A nanobody against a zinc-binding protein from Bacillota

A valine, small and nonpolar, sits midway along a helix of the target, a zinc-binding protein from Bacillota (the sequence may be one domain of it). The starting nanobody lies across this helix, which mixes hydrophobic and polar side chains. Every structure and every effect on binding described here is predicted by computation, not measured.

Target sequence: MSNCDCGCSSAPVLFFSCSGGSNVGQIANDVCRQLTMDGQGKLFCLAGVGGKIGSFVEKAKDGSKVIVIDGCNLHCARKILENADIPINTHIVLTDLGVAKNNNLINEQTVIHENKVKILQIIMENNK

Starting nanobody: QVQLVESGGGLVQPGGSLRLSCAASRSILSRLVSGWYRQAPGKERESVASHLANGMILYADSVKGRFTISRDNAKNTVYLQMNSLKPEDTAVYYCTTFNVRRRKTSWGQGTQVTVSS

In silico complex, binder last:
Amino acid sequence: MSNCDCGCSSAPVLFFSCSGGSNVGQIANDVCRQLTMDGQGKLFCLAGVGGKIGSFVEKAKDGSKVIVIDGCNLHCARKILENADIPINTHIVLTDLGVAKNNNLINEQTVIHENKVKILQIIMENNK
Amino acid sequence: QVQLVESGGGLVQPGGSLRLSCAASRSILSRLVSGWYRQAPGKERESVASHLANGMILYADSVKGRFTISRDNAKNTVYLQMNSLKPEDTAVYYCTTFNVRRRKTSWGQGTQVTVSS
């Protein structure tokens, strides 16, 4: 009579975010930080992957579910992971969700919250 | 595209309560993010409460503990119970749905909530 709750996961979830010099990059990072604090996965070091630090690259390849959130269509975070041959399970681009890109680096919580909701729903749809 | 119709807005004293309702034209709320946005005069719209398809609920910090979102899929209706209302809650409240696959948000026409003595 063992009954595993639906929260059982066989693979860790890793988040990688753009954190560049635009609102959308900062929103991506802010959302990933909040999802980490909510227990939805772990924000991992994109710079460590970009610098090809072996322990980061190995952890990202070792059966983890990799979720990449870019701010815009330059796909900086995605390209860093691809350059390290890391498979990507879900890729989300904030401008594809309708967020207008600008140079304001400090985003209001309302904007972060709105995008967190959309990102979470996309992640859950892909995990079916 | 789903049509959304809000009701339940009005004038209420600080500390009071209101219940907003949002009727959806189609029986698809179980597959969509349902939620409430508000827009106060001179401010941008902000997400207030969201009900994800899997039942997870997210609130803006400004309303946690005071507002409760719920969904009745059989009636195609989303509710927002607003308690302990404050003057800063004064806004037009919009019911919304977000279709993940189409990346589209649908909006209702809005219902006015005014909190003043």

Residues are numbered sequentially along each chain, not by an antibody scheme. Each design is made from, and compared with, the best so far, called the incumbent. Substitutions are always in the nanobody.

1. Suppose Ser50 to Ala is made in CDR2: is that an upgrade for predicted binding? No, more of a wash, and the starting design remains the incumbent. Serine and alanine both rest against the target's Val117, so the hydroxyl appears to add little beside this nonpolar side chain.

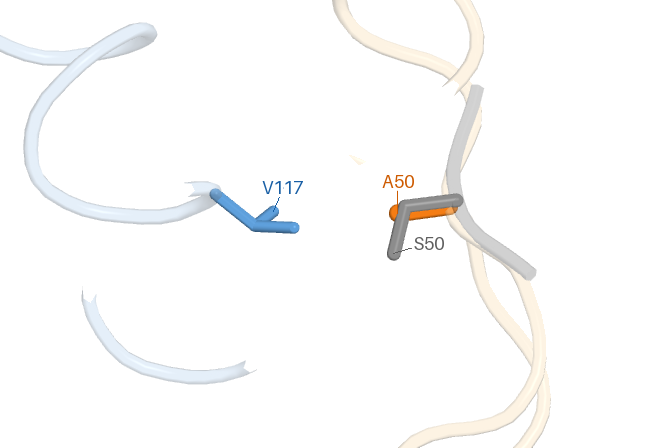
Ser50 to Ala beside the target's Val117, with the old side chain gray, the new one orange and target residues blue. Here and below, any dashes link polar atoms that lie close in one sampled model; some don't hold up in repeat predictions, and the text doesn't count them.

2. Does a design with Leu52 to His and Leu58 to Tyr retain, exceed or fall short of the incumbent's predicted binding? It falls short and is dropped. In the incumbent, these CDR2 leucines cover hydrophobic target residues: Leu52 meets Leu120 and Met124, and Leu58 meets Val117. With the more polar rings, no reliable pose emerges, so there are no new contacts to read, and neither substitution can be blamed alone.

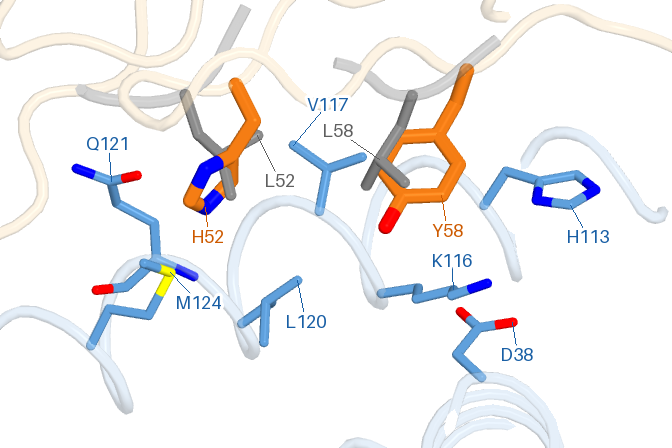
Leu52 to His and Leu58 to Tyr, with target residues including Val117, Leu120 and Met124.

3. Does Arg103 to Lys strengthen or weaken the modelled complex? It does neither, and the incumbent stays. In CDR3, arginine lies against the target's Leu97 and Ile122. Lysine keeps Leu97 and exchanges Ile122 for Asp96, apparently an even trade between two long, positive side chains.

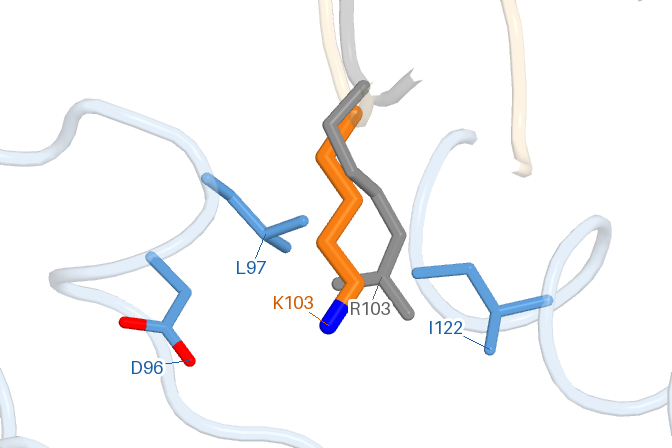
Arg103 to Lys near the target's Asp96, Leu97 and Ile122.

4. What is Leu52 to Thr predicted to do to complex formation? It disfavours it, and the design is set aside. Leucine reaches the target's Leu120 and Met124, whereas the threonine design has no dependable pose. A shorter, more polar side chain probably covers this greasy patch poorly, and here the loss traces to position 52 alone.

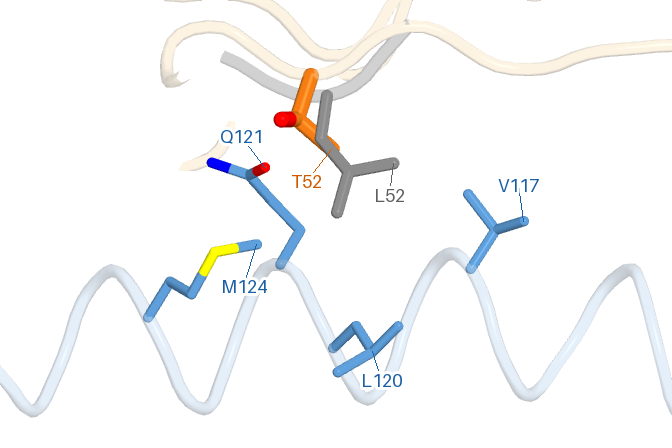
Leu52 to Thr, laid onto the earlier design's pose, with the target's Val117, Leu120, Gln121 and Met124.

5. Would Ser50 to Tyr be an upgrade for predicted binding? Yes, a large one, and this design becomes the incumbent. Serine touches only the target's Val117, while tyrosine spans both Val117 and His113. The nanobody's Val33 and Leu52 also come against Val117, and the backbone of its Ser47 hydrogen bonds to the target's Thr110. Some packing is lost, between nanobody Tyr37, Glu46 and Val100 and target Glu114, Thr110 and Glu125, respectively. The ring plausibly fills space that serine and alanine both leave empty.

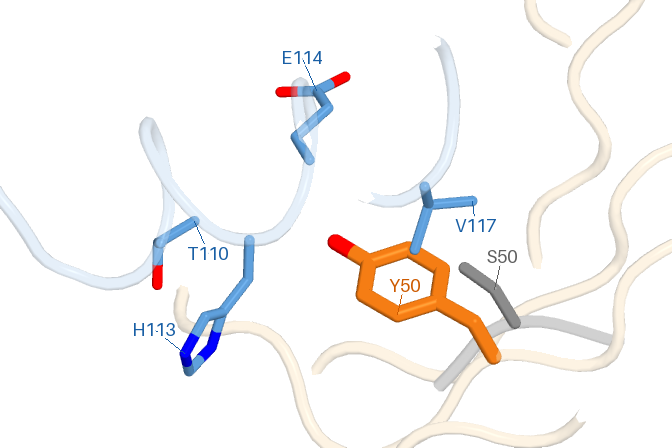
Ser50 to Tyr with the target's Thr110, His113, Glu114 and Val117.

6. With Asn54 to Asp, is predicted binding retained, exceeded or reduced? It is retained, and the incumbent is unchanged. Both versions of this CDR2 residue lean on the target's Met124. They are nearly the same shape, and the added charge seems to matter little.

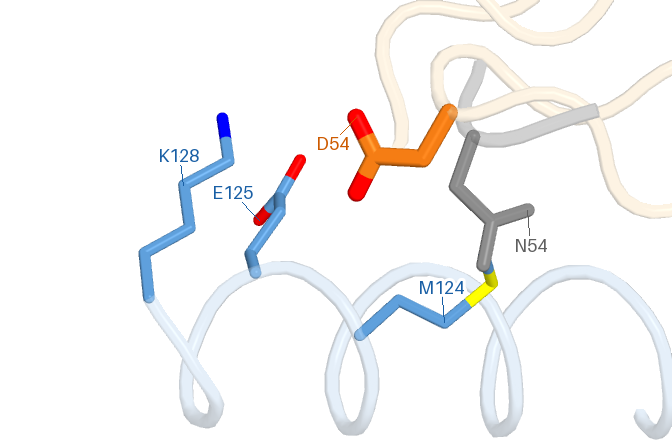
Asn54 to Asp near the target's Met124, Glu125 and Lys128.

7. Is the modelled complex stronger or weaker with Arg103 to His? Neither, so arginine stays. Both residues hydrogen bond to the backbone of the target's Asp96 and touch its Leu97, which suggests that a full positive charge is unnecessary. Elsewhere, the nanobody's Tyr37 picks up the target's Thr110, and its Arg101 loses a hydrogen bond to the target's Asn126.

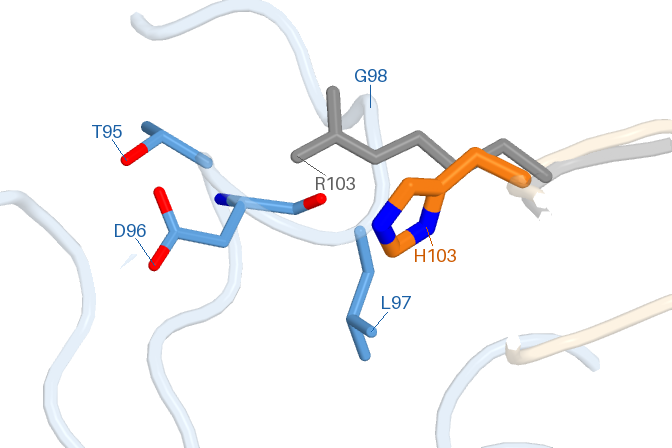
Arg103 to His beside target residues Thr95 to Gly98.

8. How do Leu52 to Ile and Leu58 to Glu together affect predicted complex formation? They disfavour it strongly, and both are discarded. Leu52 contacts the target's Val117, Leu120 and Gln121, but isoleucine keeps only Gln121. Leu58 lies on the target's Lys116, Val117 and Leu120, whereas glutamate merely grazes His113, Val117 and Leu120. The nanobody's Arg101 also loses its bond to the target's Asn126. Altered branching and a charge beside nonpolar residues could each spoil the packing, and this design cannot separate them.

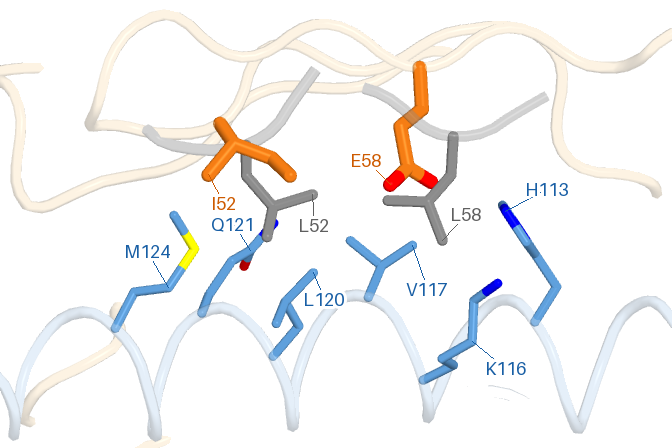
Leu52 to Ile and Leu58 to Glu, with target residues including Lys116, Val117, Leu120 and Gln121.

9. Suppose Phe98 to Ile is made in CDR3: does predicted binding get an upgrade? No, it is about level, and the incumbent holds. Phenylalanine only brushes the target's Glu114 and Lys118, and isoleucine brushes just Lys118, so there is probably little packing to lose. The bond from nanobody Arg101 to target Asn126 disappears here too.

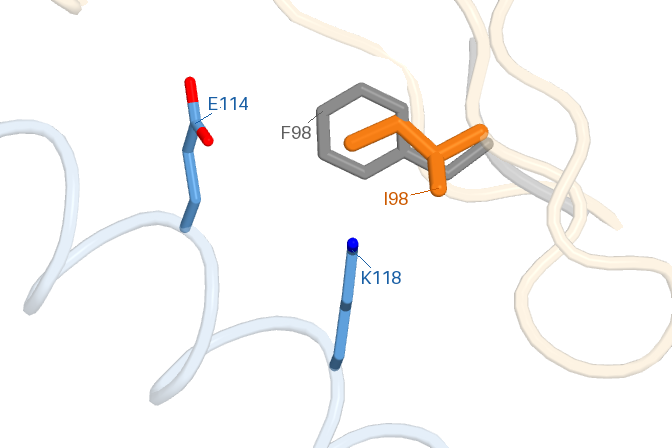
Phe98 to Ile near the target's Glu114 and Lys118.

10. Does Arg101 to Lys match, exceed or fall short of the incumbent's predicted binding? It matches it and is not carried forward. This CDR3 arginine forms a salt bridge with the target's Glu125 and a hydrogen bond to Asn126, while lysine simply rests against Glu125. Those polar links seem to be worth little, perhaps because water competes for them.

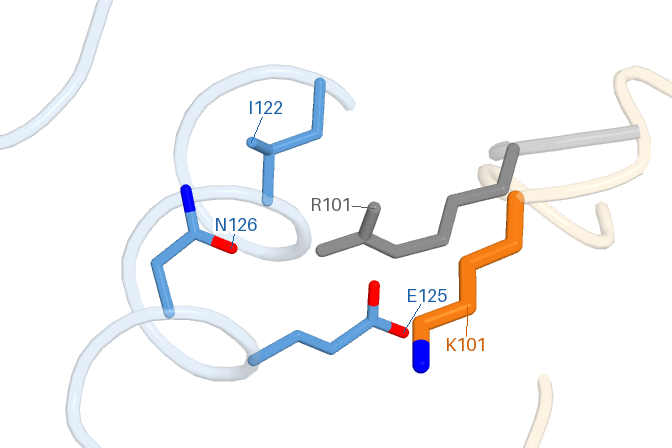
Arg101 to Lys with the target's Ile122, Glu125 and Asn126.

11. Does Val100 to His strengthen or weaken the modelled complex? It weakens it, so valine stays. This CDR3 valine nestles among the target's Lys118, Gln121 and Ile122. Histidine keeps the latter two but trades Lys118 for Glu125, and the nanobody's Arg101 again lets go of the target's Asn126. A larger, polar ring likely fits beside Ile122 less well than a compact hydrophobic group.

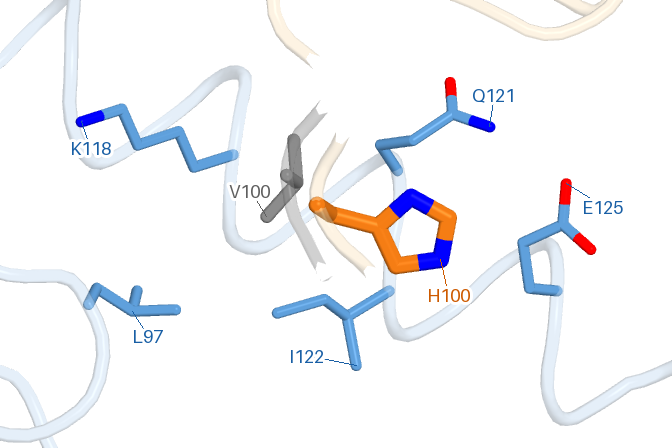
Val100 to His among target residues including Lys118, Gln121, Ile122 and Glu125.

12. What is the predicted effect of Ile28 to Ser and Ile57 to Thr on complex formation? It is favoured, and the new incumbent carries both substitutions. Neither position 28 in CDR1 nor position 57 in CDR2 touches the target consistently, before or after. The nanobody's Leu58 shifts from the target's Leu120 toward His113, but the contacts do not explain the gain, and neither substitution can take the credit alone.

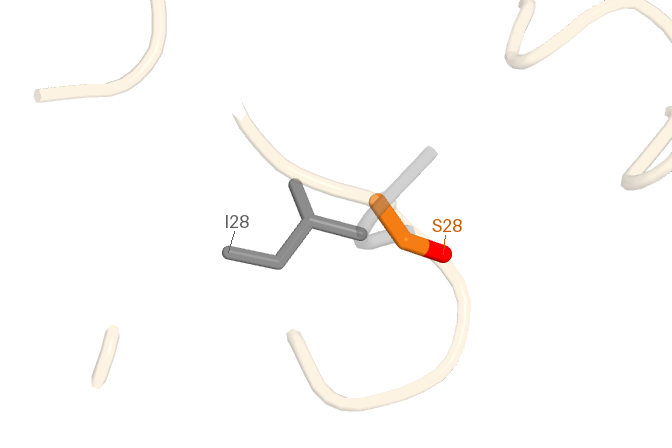
Ile28 to Ser, with no target residue close enough to be drawn.

13. Would swapping Arg103 to Gln upgrade predicted binding? No, it is a wash, and the incumbent stands. Glutamine keeps the hydrogen bond to the backbone of the target's Asp96 and packs against Leu97 instead of Asp96, while the nanobody's Tyr37 gains contact with the target's Thr110. Like lysine and histidine, it suggests that this position accepts varied polar side chains.

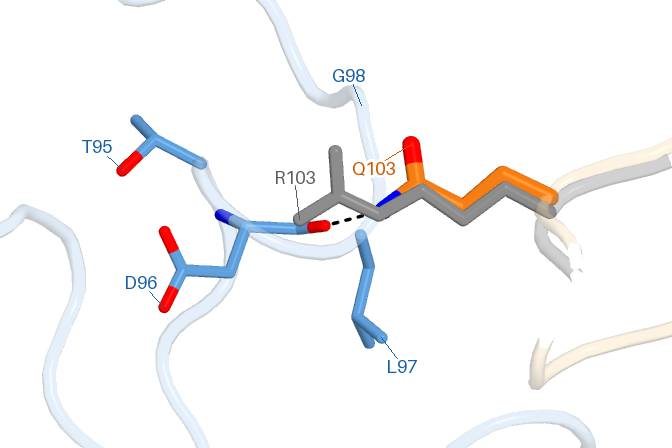
Arg103 to Gln beside target residues Thr95 to Gly98.

14. Does Leu58 to Gln retain, exceed or fall short of the incumbent's predicted binding? It retains it, and leucine is kept. Leucine lies against the target's His113, Lys116 and Val117. Glutamine hydrogen bonds to Lys116 and touches Val117 and Leu120, and nanobody Tyr37 again meets target Thr110. A neutral amide on a long stem may suit this boundary between charged and nonpolar surface as well as leucine does.

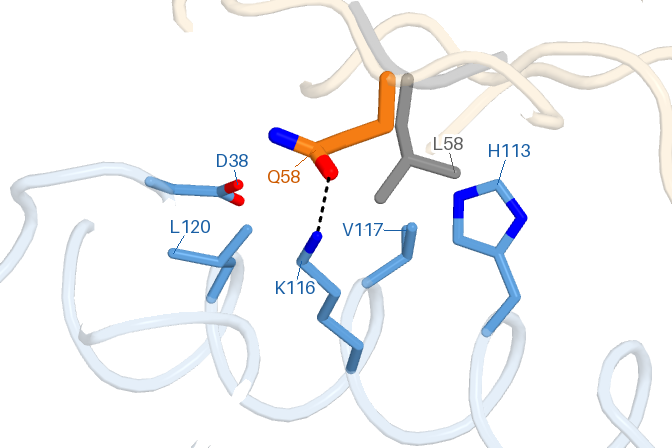
Leu58 to Gln with target residues including His113, Lys116, Val117 and Leu120.

15. Does Phe98 to Trp make the modelled complex stronger or weaker? Stronger, and this design takes over as the incumbent. Phenylalanine here contacts the target's Glu114, Val117 and Lys118, whereas tryptophan lies across Lys118, Gln121 and Ile122. The nanobody's Val100 moves from the target's Lys118 to Glu125, and its Arg103 loses the bond to the target's Asp96 backbone. The broader ring probably helps by reaching hydrophobic Ile122, which neither phenylalanine nor isoleucine does.

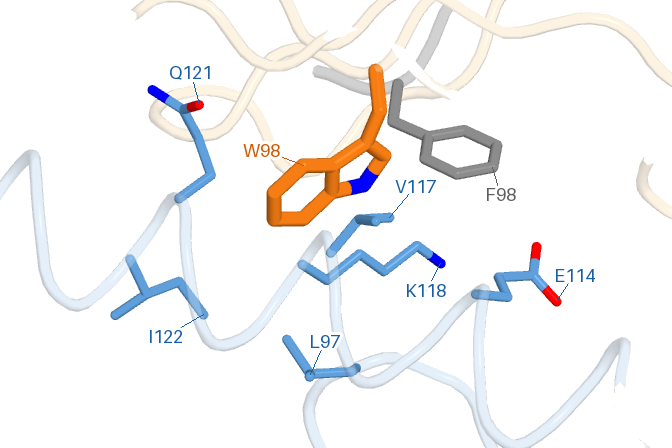
Phe98 to Trp with target residues including Glu114, Val117, Lys118, Gln121 and Ile122.

16. How is Ala53 to Val predicted to affect complex formation? It leaves it about the same, so alanine remains. This CDR2 residue hydrogen bonds to the target's Gln121 through its backbone, which either side chain allows. Valine adds packing on Gln121, and the nanobody's Met56 reaches the target's Met124, without evident benefit.

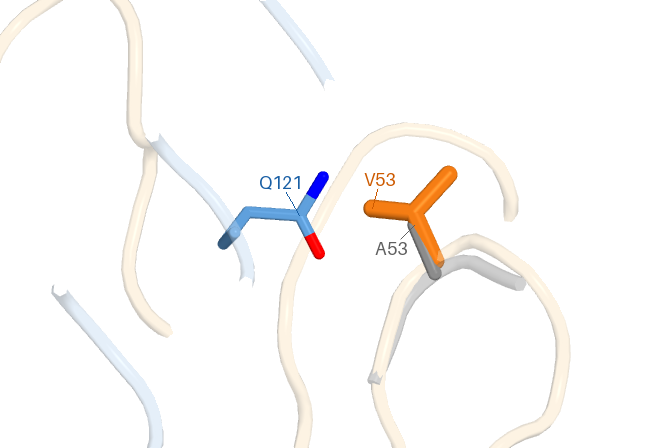
Ala53 to Val beside the target's Gln121.

17. Suppose Tyr50 to Ser restores the original residue: is that an upgrade for predicted binding? No, a downgrade, and tyrosine stays. Serine keeps the target's Val117 but loses His113, and renewed packing of nanobody Tyr37 on target Glu114 does not compensate. The ring appears to matter even with the later substitutions present.

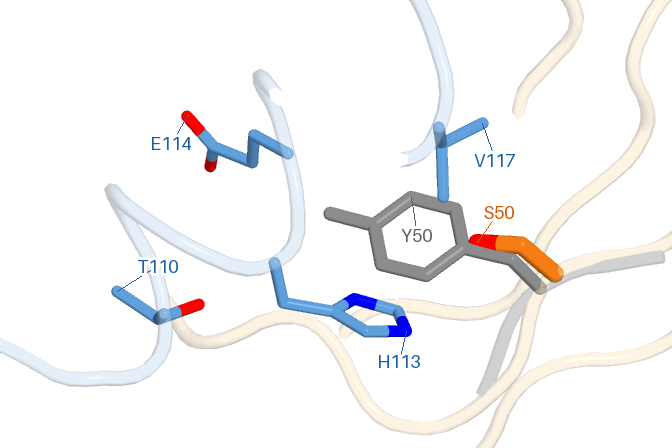
Tyr50 to Ser with the target's Thr110, His113, Glu114 and Val117.

The best design overall is design 15, which carries Ile28 to Ser, Ser50 to Tyr, Ile57 to Thr and Phe98 to Trp. Its predicted binding is far better than that of the start, and its interface is modelled with confidence.

Final nanobody: QVQLVESGGGLVQPGGSLRLSCAASRSSLSRLVSGWYRQAPGKERESVAYHLANGMTLYADSVKGRFTISRDNAKNTVYLQMNSLKPEDTAVYYCTTWNVRRRKTSWGQGTQVTVSS

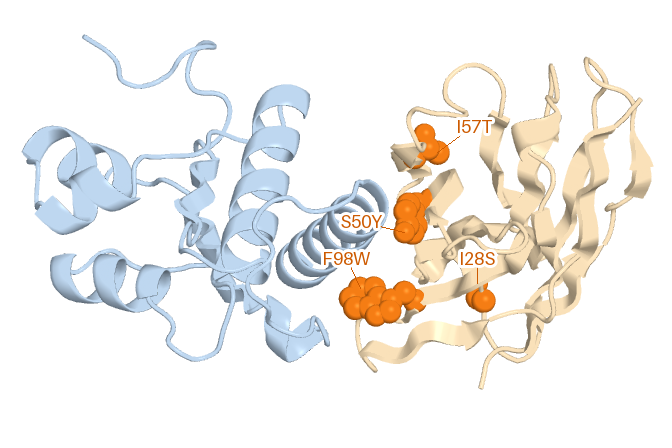
The whole final complex, with the target pale blue, the nanobody pale orange and side chains that differ from the start as orange spheres.

For this target, the predictions favour close packing along the helix from His113 to Met124. On the nanobody, that means tyrosine at 50 over the target's His113 and Val117, and leucine at 52 on its Val117, Leu120 and Met124. In CDR3, tryptophan at 98 and compact valine at 100 share the target's Gln121 and Ile122. Position 58 takes leucine or glutamine. Hydrogen bonds from nanobody residues 37, 47, 53 and 61 to the target's Glu114, Thr110, Gln121 and Gln109, respectively, accompany this packing, though their worth is untested.

Nanobody positions 53, 54, 101 and 103 tolerate the substitutions tried, and serine at 28 with threonine at 57 is favoured as a pair, for unclear reasons. The predictions argue against a small residue at 50, threonine at 52, histidine at 100, and the pairings of His52 with Tyr58 or Ile52 with Glu58.